User: The target is a DUF4258 domain-containing protein from Nitrososphaerota: MPVRKIRIILTNHCKARAVERYVTTQDISKIISNPVQTIYDEERQNYKSFGKAEKPPYPEQPYLVAIHNKINTSVRVITVMWTDKGGLKIIGFNKI

The starting binder is a nanobody: EVQLVESGGGLVQAGGSLRLSCVASGISLKDHFMAWYRQPPGNERDWVATIAKDKTAYADSVKGRFTVSRDNAKNTLYLQMNSLEPEDTATYYCWDSEEHIWGQGTLVTVSS

Folding the sequences together gives this model.
């Protein structure tokens, strides 16, 4: 059965952060394809999405957040970070 | 060496107040996402409060009673705890999300 795929492009900044923070391309793909919540930041004109990892590198911070834009049919990911419920609330998520 | 050291815990009666401090060395806390967690006896570590730049967030159980703040000049994170309840009894931990480090914890015991 074919799996619907979203074309994901990582900026150089995102690639560096992903290496530093032990974020895999699979981690990013999961939250871009099936986020718990996506919000739009009008001030910065970008999107923020989050999801919960099954095996997070930092157990107390199991949520991955991606800052991203949409370019045509692609998603460009600018940065990623692990966080907890407090960080999700600070960022502006409310479907925690 | 990068370290976080909590202090200010102790025994206090219900309704009382305490202020916890978390002093950092080896790094600047300026603008870091920082958090307080607590671990009640025999339970998992729970999120309490978070500060990032000029924004704060609180767990529902402490909202309105606890205030997180930061003094960048002293490189110190604070947790002001008012109207304490026995359910607030826990070891309180300071955490820096940028460095992914914890302090050693400070024990708060609230008696009825």
């Amino acid at each position: 059965m074919p799996v619907r795929k979203i074309r994901i492009i990582l900026t150089n900044h995102c690639k560096a952060r992903a290496v530093e923070r032990y974020v895999t391309t699979q981690d990013i793909s999961k939250i871009i394809s099936n986020p718990v919540q996506t919000i739009y930041d009008e001030e910065r004109q970008n999107y923020k999405s989050f999801g919960k990892a099954e095996k997070p590198p930092y157990p107390e911070q199991p949520y991955l957040v991606a800052i991203h834009n949409k370019i045509n049919t692609s998603v460009r990911v600018i940065t990623v970070m692990w966080t907890d419920k407090g960080g999700l609330k600070i960022i502006g998520f409310n479907k925690i | 060496e990068v370290q976080l050291v909590e202090s200010g815990g102790g025994l206090v009666q219900a309704g009382g107040s305490l202020r916890l401090s978390c002093v950092a060395s080896g790094i600047s806390l300026k603008d870091h996402f920082m958090a307080w967690y607590r671990q009640p006896p025999g339970n998992e570590r729970d999120w309490v409060a978070t500060i990032a730049k000029d924004k704060t967030a609180y767990a529902d159980s402490v909202k309105g009673r606890f205030t997180v703040s930061r003094d960048n000049a002293k490189n110190t994170l604070y947790l002001q705890m008012n109207s304490l309840e026995p359910e607030d009894t826990a070891t309180y931990y300071c955490w820096d999300s940028e460095e992914h480090i914890w302090g050693q914890g400070t024990l708060v015991t609230v008696s009825s």

Where do they meet?

Expert: The site is a helical stretch of the target, Lys85 to Ile91, plus loop residues Tyr58, Glu60, Gln61 and Asp84. The binder's Phe33, Trp47, Thr50, Lys55 and Ala57 lie against the helix, while its Tyr37, Trp95, His100 and Trp102 meet the loops. Numbering is sequential along each chain, not by an antibody scheme. All the complexes are models, and every binding outcome is a prediction drawn from them, not a measurement.

User: What happens when the binder's Lys55 is mutated to His?

Expert: Predicted affinity is lower than for the starting design. Lys55, in CDR2, rests against the target's Ile90. The His variant cannot be placed reliably, so its contacts are unknown, but a short ring may be a poor substitute for lysine's long, flexible chain.

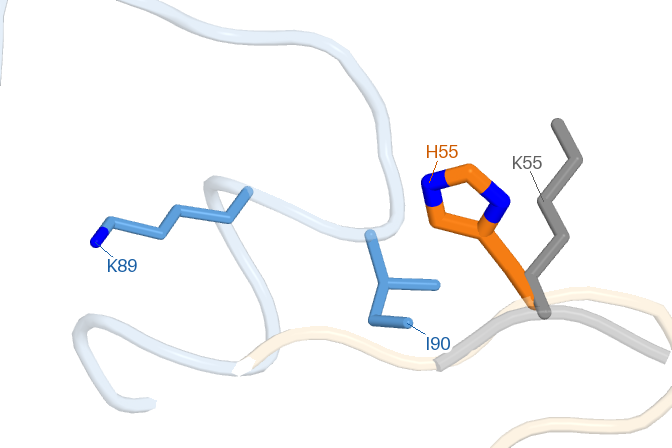
Lys55 to His, overlaid on the earlier pose near target Lys89 and Ile90, with the old side chain gray, the new one orange and target residues blue. Dashes in these pictures mark polar contacts in a single prediction; the description keeps to bonds found in a majority of the models.

User: And Thr50 to Gln?

Expert: This lowers predicted affinity. Thr50, also in CDR2, sits against the target's Gly86 and Ile90, and with Gln the model finds no dependable arrangement. Glycine lets a partner come very close to the helix backbone, possibly leaving no room for a longer side chain.

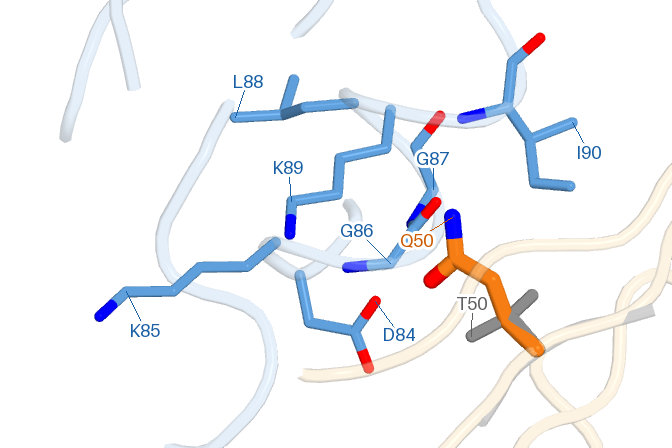
Thr50 to Gln, overlaid on the earlier pose beside target Asp84 through Ile90.

User: What about Ala57 to Leu?

Expert: Predicted affinity falls. Ala57 of CDR2 touches the target's Lys89 and Ile90, whereas the Leu variant's position is uncertain. Leucine suits such neighbors chemically, so its size or shape may be the obstacle.

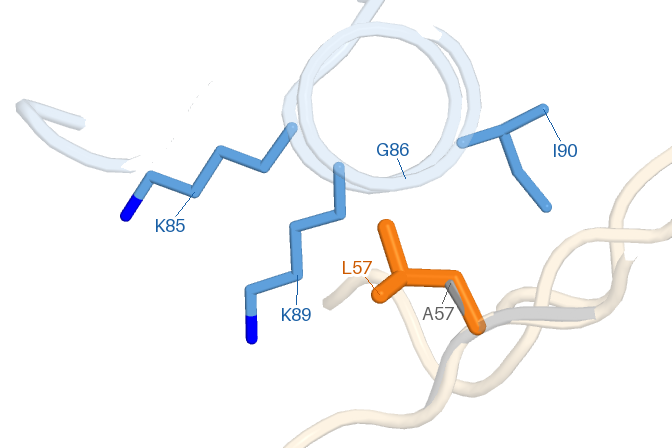
Ala57 to Leu, overlaid on the earlier pose near target Lys85, Gly86, Lys89 and Ile90.

User: How does Thr50 to Leu fare?

Expert: It has lower predicted affinity. No trustworthy complex emerges to show what replaces threonine's contacts with target Gly86 and Ile90. Polar Gln and nonpolar Leu both lose ground here, which suggests limited space.

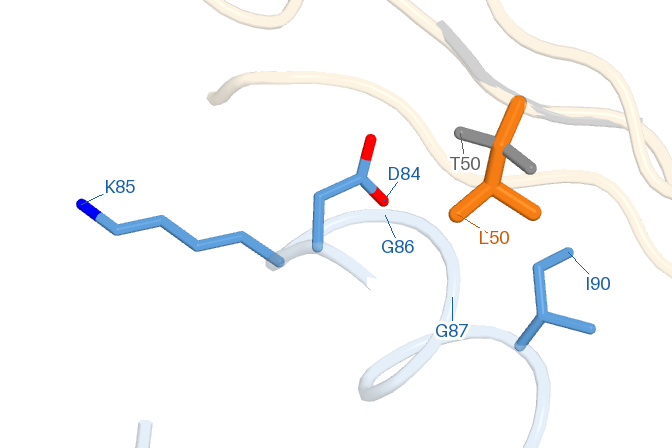
Thr50 to Leu, overlaid on the earlier pose near target Asp84 through Gly87 and Ile90.

User: What does Lys55 to Ile do?

Expert: Predicted affinity goes down. Isoleucine could in principle replace lysine's nonpolar contact with target Ile90, but the variant has no well-defined placement. Reach, flexibility or the charged tip may count for more than hydrophobicity.

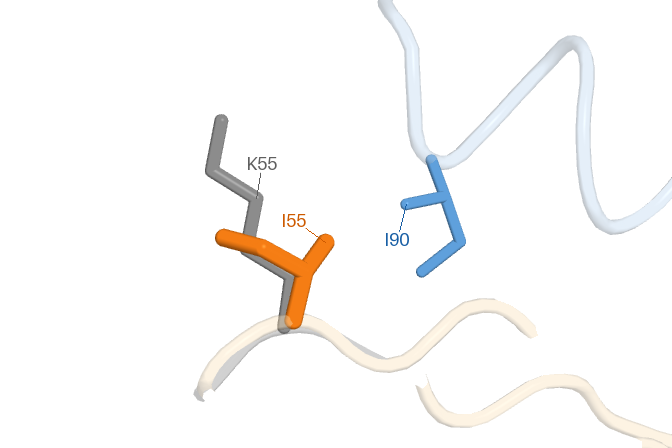
Lys55 to Ile, overlaid on the earlier pose beside target Ile90.

User: And Lys55 to Phe?

Expert: The predicted affinity is lower. Phenylalanine offers a broad ring where lysine lay along target Ile90, yet the model cannot settle on a complex. Like His and Ile, it is less flexible than lysine and lacks its amino group, and either difference could matter.

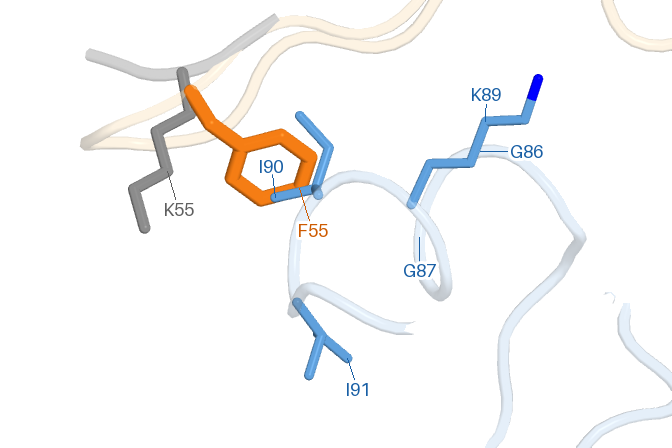
Lys55 to Phe, overlaid on the earlier pose near target Gly86, Gly87 and Lys89 through Ile91.

User: What comes of Ala57 to Asp?

Expert: Lower predicted affinity. Alanine's neighbor, target Lys89, might seem to invite a salt bridge, but no convincing pose forms. Its other neighbor is target Ile90, and burying a carboxylate against that nonpolar surface is probably costly.

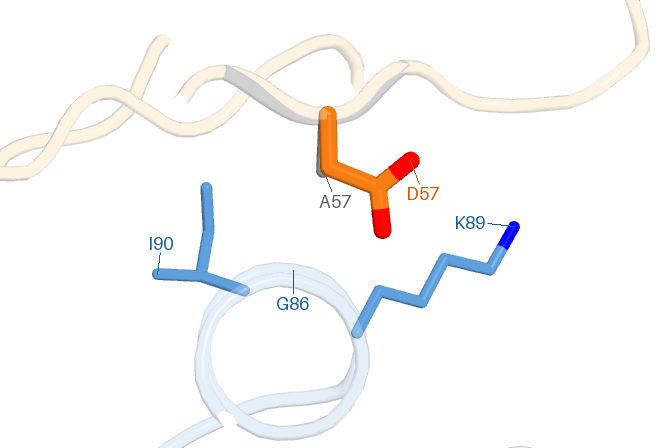
Ala57 to Asp, overlaid on the earlier pose near target Gly86, Lys89 and Ile90.

User: What if the binder takes Thr50 to Asp, Tyr58 to Leu and His100 to Thr together?

Expert: Predicted affinity is lower, so the starting design remains the running best. Before the change, Thr50 meets target Gly86 and Ile90, the binder's Tyr58 in CDR2 makes a backbone hydrogen bond with target Lys89, and His100 in CDR3 leans on the target's Tyr58. Afterward the pose is unreliable, and no single mutation can be blamed.

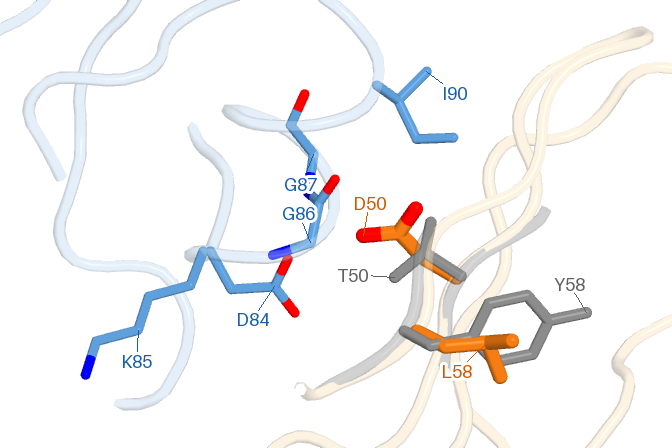
Thr50 to Asp and Tyr58 to Leu, overlaid on the earlier pose near target Asp84 through Gly87 and Ile90.

User: How about His100 to Arg?

Expert: Predicted affinity is much higher, and this becomes the running best. Arginine keeps histidine's contact with the target's Tyr58 and adds a hydrogen bond to target Gln61. Its length probably lets it lie against the ring while its guanidinium group reaches a polar partner.

Other contacts adjust too. The binder's Asp60 gains a salt bridge with target Lys89, its Trp95 moves from target Gln61 to Glu60, and its Tyr37 gives up a hydrogen bond to Gln61.

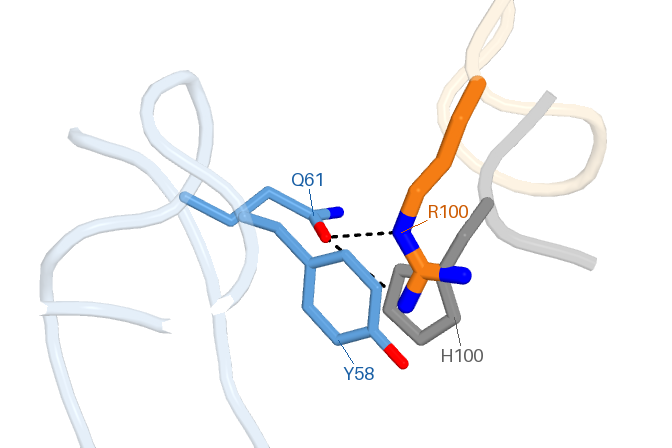
His100 to Arg, with target Tyr58 and Gln61.

User: With Arg100 in place, what do Thr50 to Val, Thr56 to Ser and Ser97 to Asp do?

Expert: They leave predicted affinity far below the running best. In that design Thr50 contacts target Gly86, Thr56 of CDR2 grazes target Ile90, and Ser97 of CDR3 brushes target Gln61. The variant cannot be positioned with confidence. Valine is about threonine's size, so crowding at position 50 is an unlikely explanation. The lost hydroxyl could matter, but so could either other mutation.

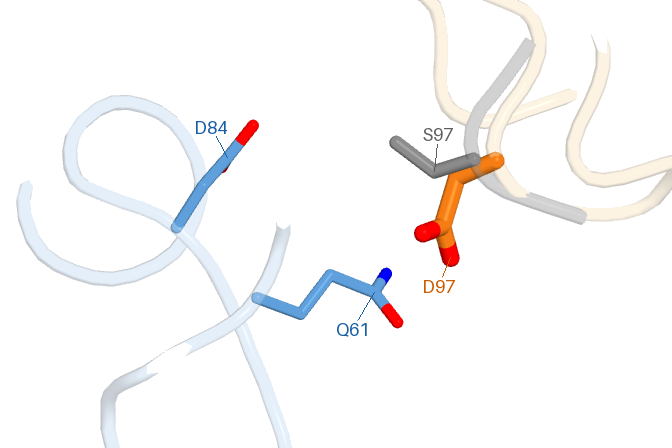
Ser97 to Asp, overlaid on the earlier pose near target Gln61 and Asp84.

User: And Lys55 to Gln, Ala57 to Val and Ser97 to Pro?

Expert: Predicted affinity drops sharply. Gln55 still meets target Ile90, Val57 extends alanine's contact with Ile90 to Gly86 and Lys89, and Pro97, like serine, only skims target Gln61. However, the binder shifts, and its Thr50 leaves target Gly86. Proline may distort CDR3, or lysine's charge may be missed, but the contacts do not identify the cause.

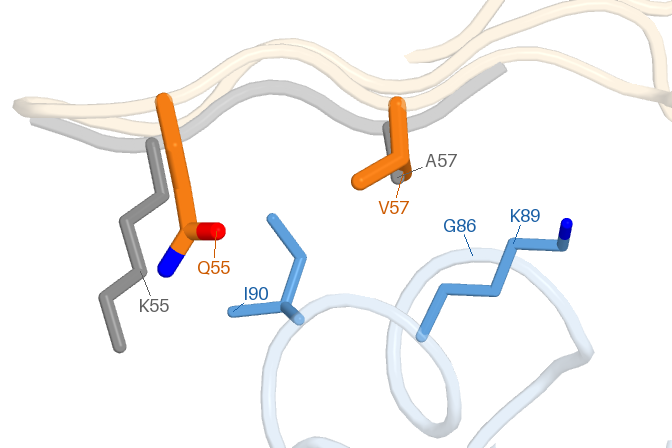
Ala57 to Val and Lys55 to Gln, with target Gly86, Lys89 and Ile90.

User: What about Thr50 to His?

Expert: Predicted affinity is far lower. Threonine fits against target Gly86, while the His variant yields no credible complex. A rigid ring is plausibly too bulky so near the helix backbone.

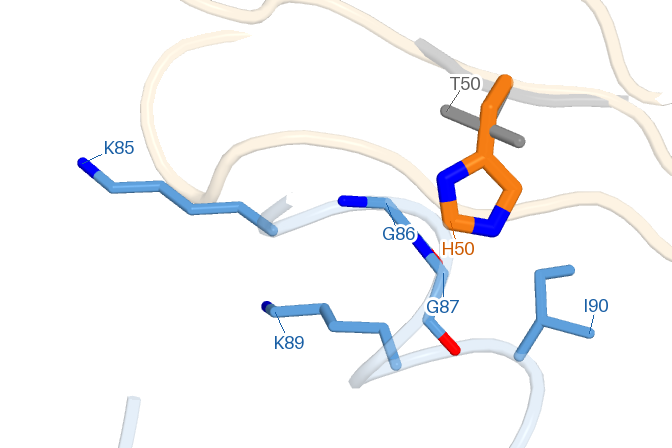
Thr50 to His, overlaid on the earlier pose near target Lys85 through Gly87, Lys89 and Ile90.

User: How does Phe33 to Trp turn out?

Expert: It raises predicted affinity and joins Arg100 in the running best. Just before the change, this CDR1 residue contacts only target Ile90, whereas tryptophan spans Gly87, Ile90 and Ile91. The larger ring probably covers more of the nonpolar patch formed by the glycine and isoleucines. The binder's Arg100 also settles against target Gln61.

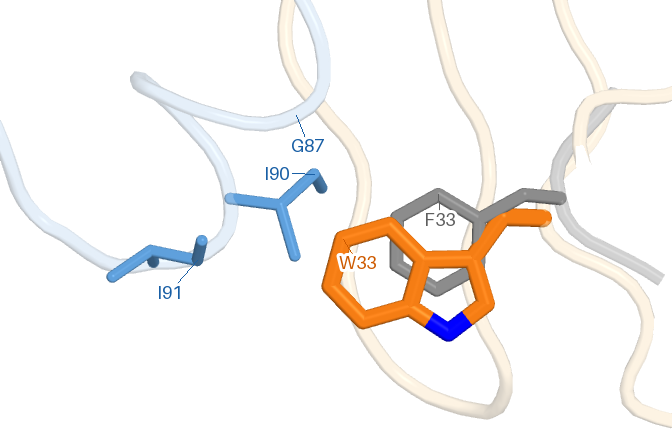
Phe33 to Trp, with target Gly87, Ile90 and Ile91.

User: What follows from Ala57 to Val, Glu98 to Phe and Glu99 to Thr?

Expert: Predicted affinity is higher, and all three are carried into the running best. Val57 keeps alanine's contacts with target Lys89 and Ile90 and adds Gly86. The binder's Trp95 gains contact with target Asp84, while its Thr50 loses Ile90. Positions 98 and 99, in CDR3, make no lasting target contact before or after.

Compact valine may fill space without leucine's reach, and removing the glutamates may ease repulsion from target Glu60 and Asp84. Neither effect is isolated, and Val57 also appears in an earlier trial with much lower predicted affinity.

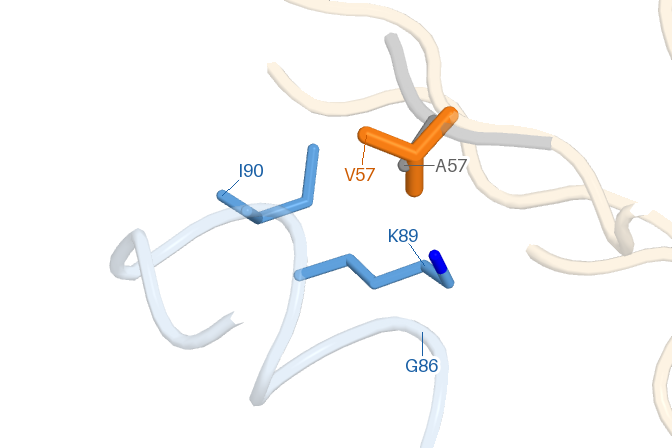
Ala57 to Val, with target Gly86, Lys89 and Ile90.

User: And Val57 to Arg, Trp95 to Phe and Ser97 to Gln?

Expert: The result is a steep fall in predicted affinity. In the running best, Val57 nestles against target Gly86, Lys89 and Ile90, Trp95 of CDR3 covers target Glu60, Gln61 and Asp84, and Ser97 hardly reaches Gln61. The variant's placement is unresolved. Arginine could crowd the helix or repel Lys89, and phenylalanine offers less surface, but their effects cannot be separated.

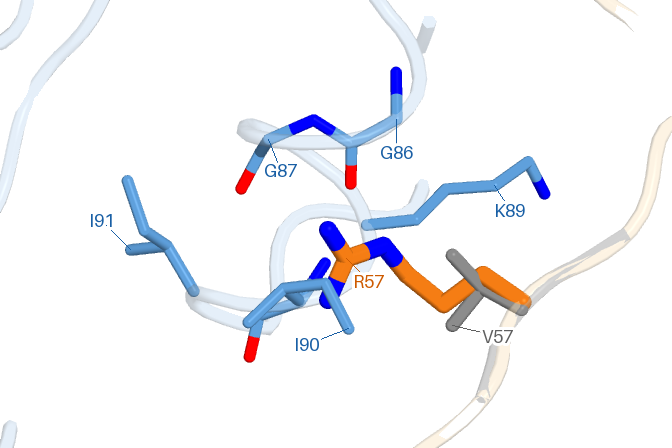
Val57 to Arg, overlaid on the earlier pose near target Gly86, Gly87 and Lys89 through Ile91.

User: What about Val57 to Met, the binder's Tyr58 to Trp and Ser97 to Arg?

Expert: Predicted affinity is much lower. Met57 retains target Lys89 and Ile90 but loses Gly86. Trp58 makes a backbone hydrogen bond with Lys89, which tyrosine only brushed. Arg97 trades serine's faint touch on target Gln61 for a hydrogen bond to the backbone of target Trp82.

The binder's Tyr37 also gains a hydrogen bond to the target's Glu60 backbone and contact with Asp84, and its Asp60 forms a salt bridge with Lys89. Meanwhile its Trp33 loses target Ile91, Thr50 loses Gly86 and Ala52 loses Ile90. The new polar bonds apparently do not make up for a looser fit along the helix.

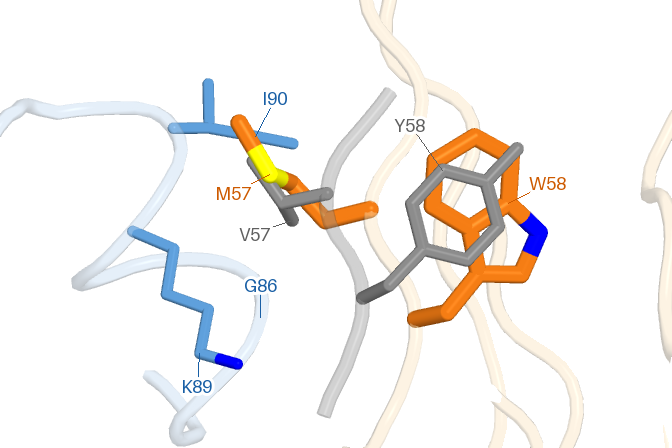
Val57 to Met and Tyr58 to Trp, with target Gly86, Lys89 and Ile90.

User: Which design is best overall?

Expert: The one combining Phe33 to Trp, Ala57 to Val, Glu98 to Phe, Glu99 to Thr and His100 to Arg. Its predicted affinity is far higher than the starting design's, and its interface is modeled with confidence.

Its sequence is: EVQLVESGGGLVQAGGSLRLSCVASGISLKDHWMAWYRQPPGNERDWVATIAKDKTVYADSVKGRFTVSRDNAKNTLYLQMNSLEPEDTATYYCWDSFTRIWGQGTLVTVSS

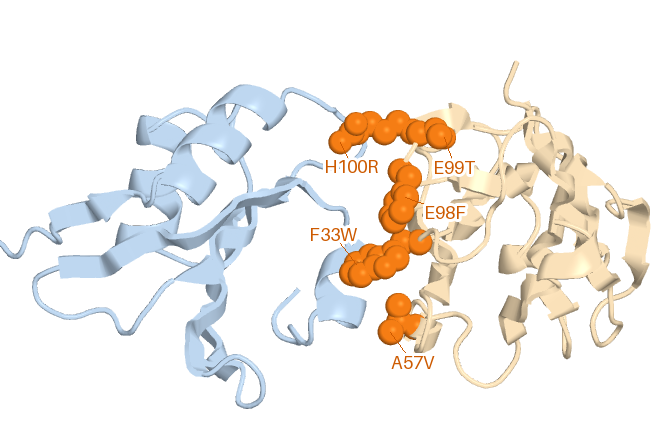
The whole final complex, with the target pale blue, the binder pale orange and side chains that differ from the start as orange spheres.

User: So what does this target want from a binder?

Expert: The predictions favor a close, largely nonpolar fit along the target helix. The binder's Trp33 covers Gly87, Ile90 and Ile91, and its Trp47 lies over Lys85, Gly86 and Lys89. Between and beside them, compact residues suit best: Thr50, Ala52, and Val or Ala at 57. Position 55 favors lysine, which in the final model lies along target Ile90 and hydrogen bonds to its backbone.

At the target's loops, the predictions favor large side chains that offer both surface and hydrogen bonds. The clearest gain is the binder's Arg100, against target Tyr58 and Gln61. It is supported by Trp95 across Glu60, Gln61 and Asp84, Tyr37 bonding to Asp84, and Trp102 bonding to Glu60.

They disfavor larger residues at binder position 50, His, Ile or Phe at 55, and Leu or Asp at 57. Long side chains at 57 and replacements for Ser97 also look risky, though that evidence comes only from combined mutations. New polar bonds appear to be a poor trade if they loosen the fit around target Gly86, Ile90 and Ile91.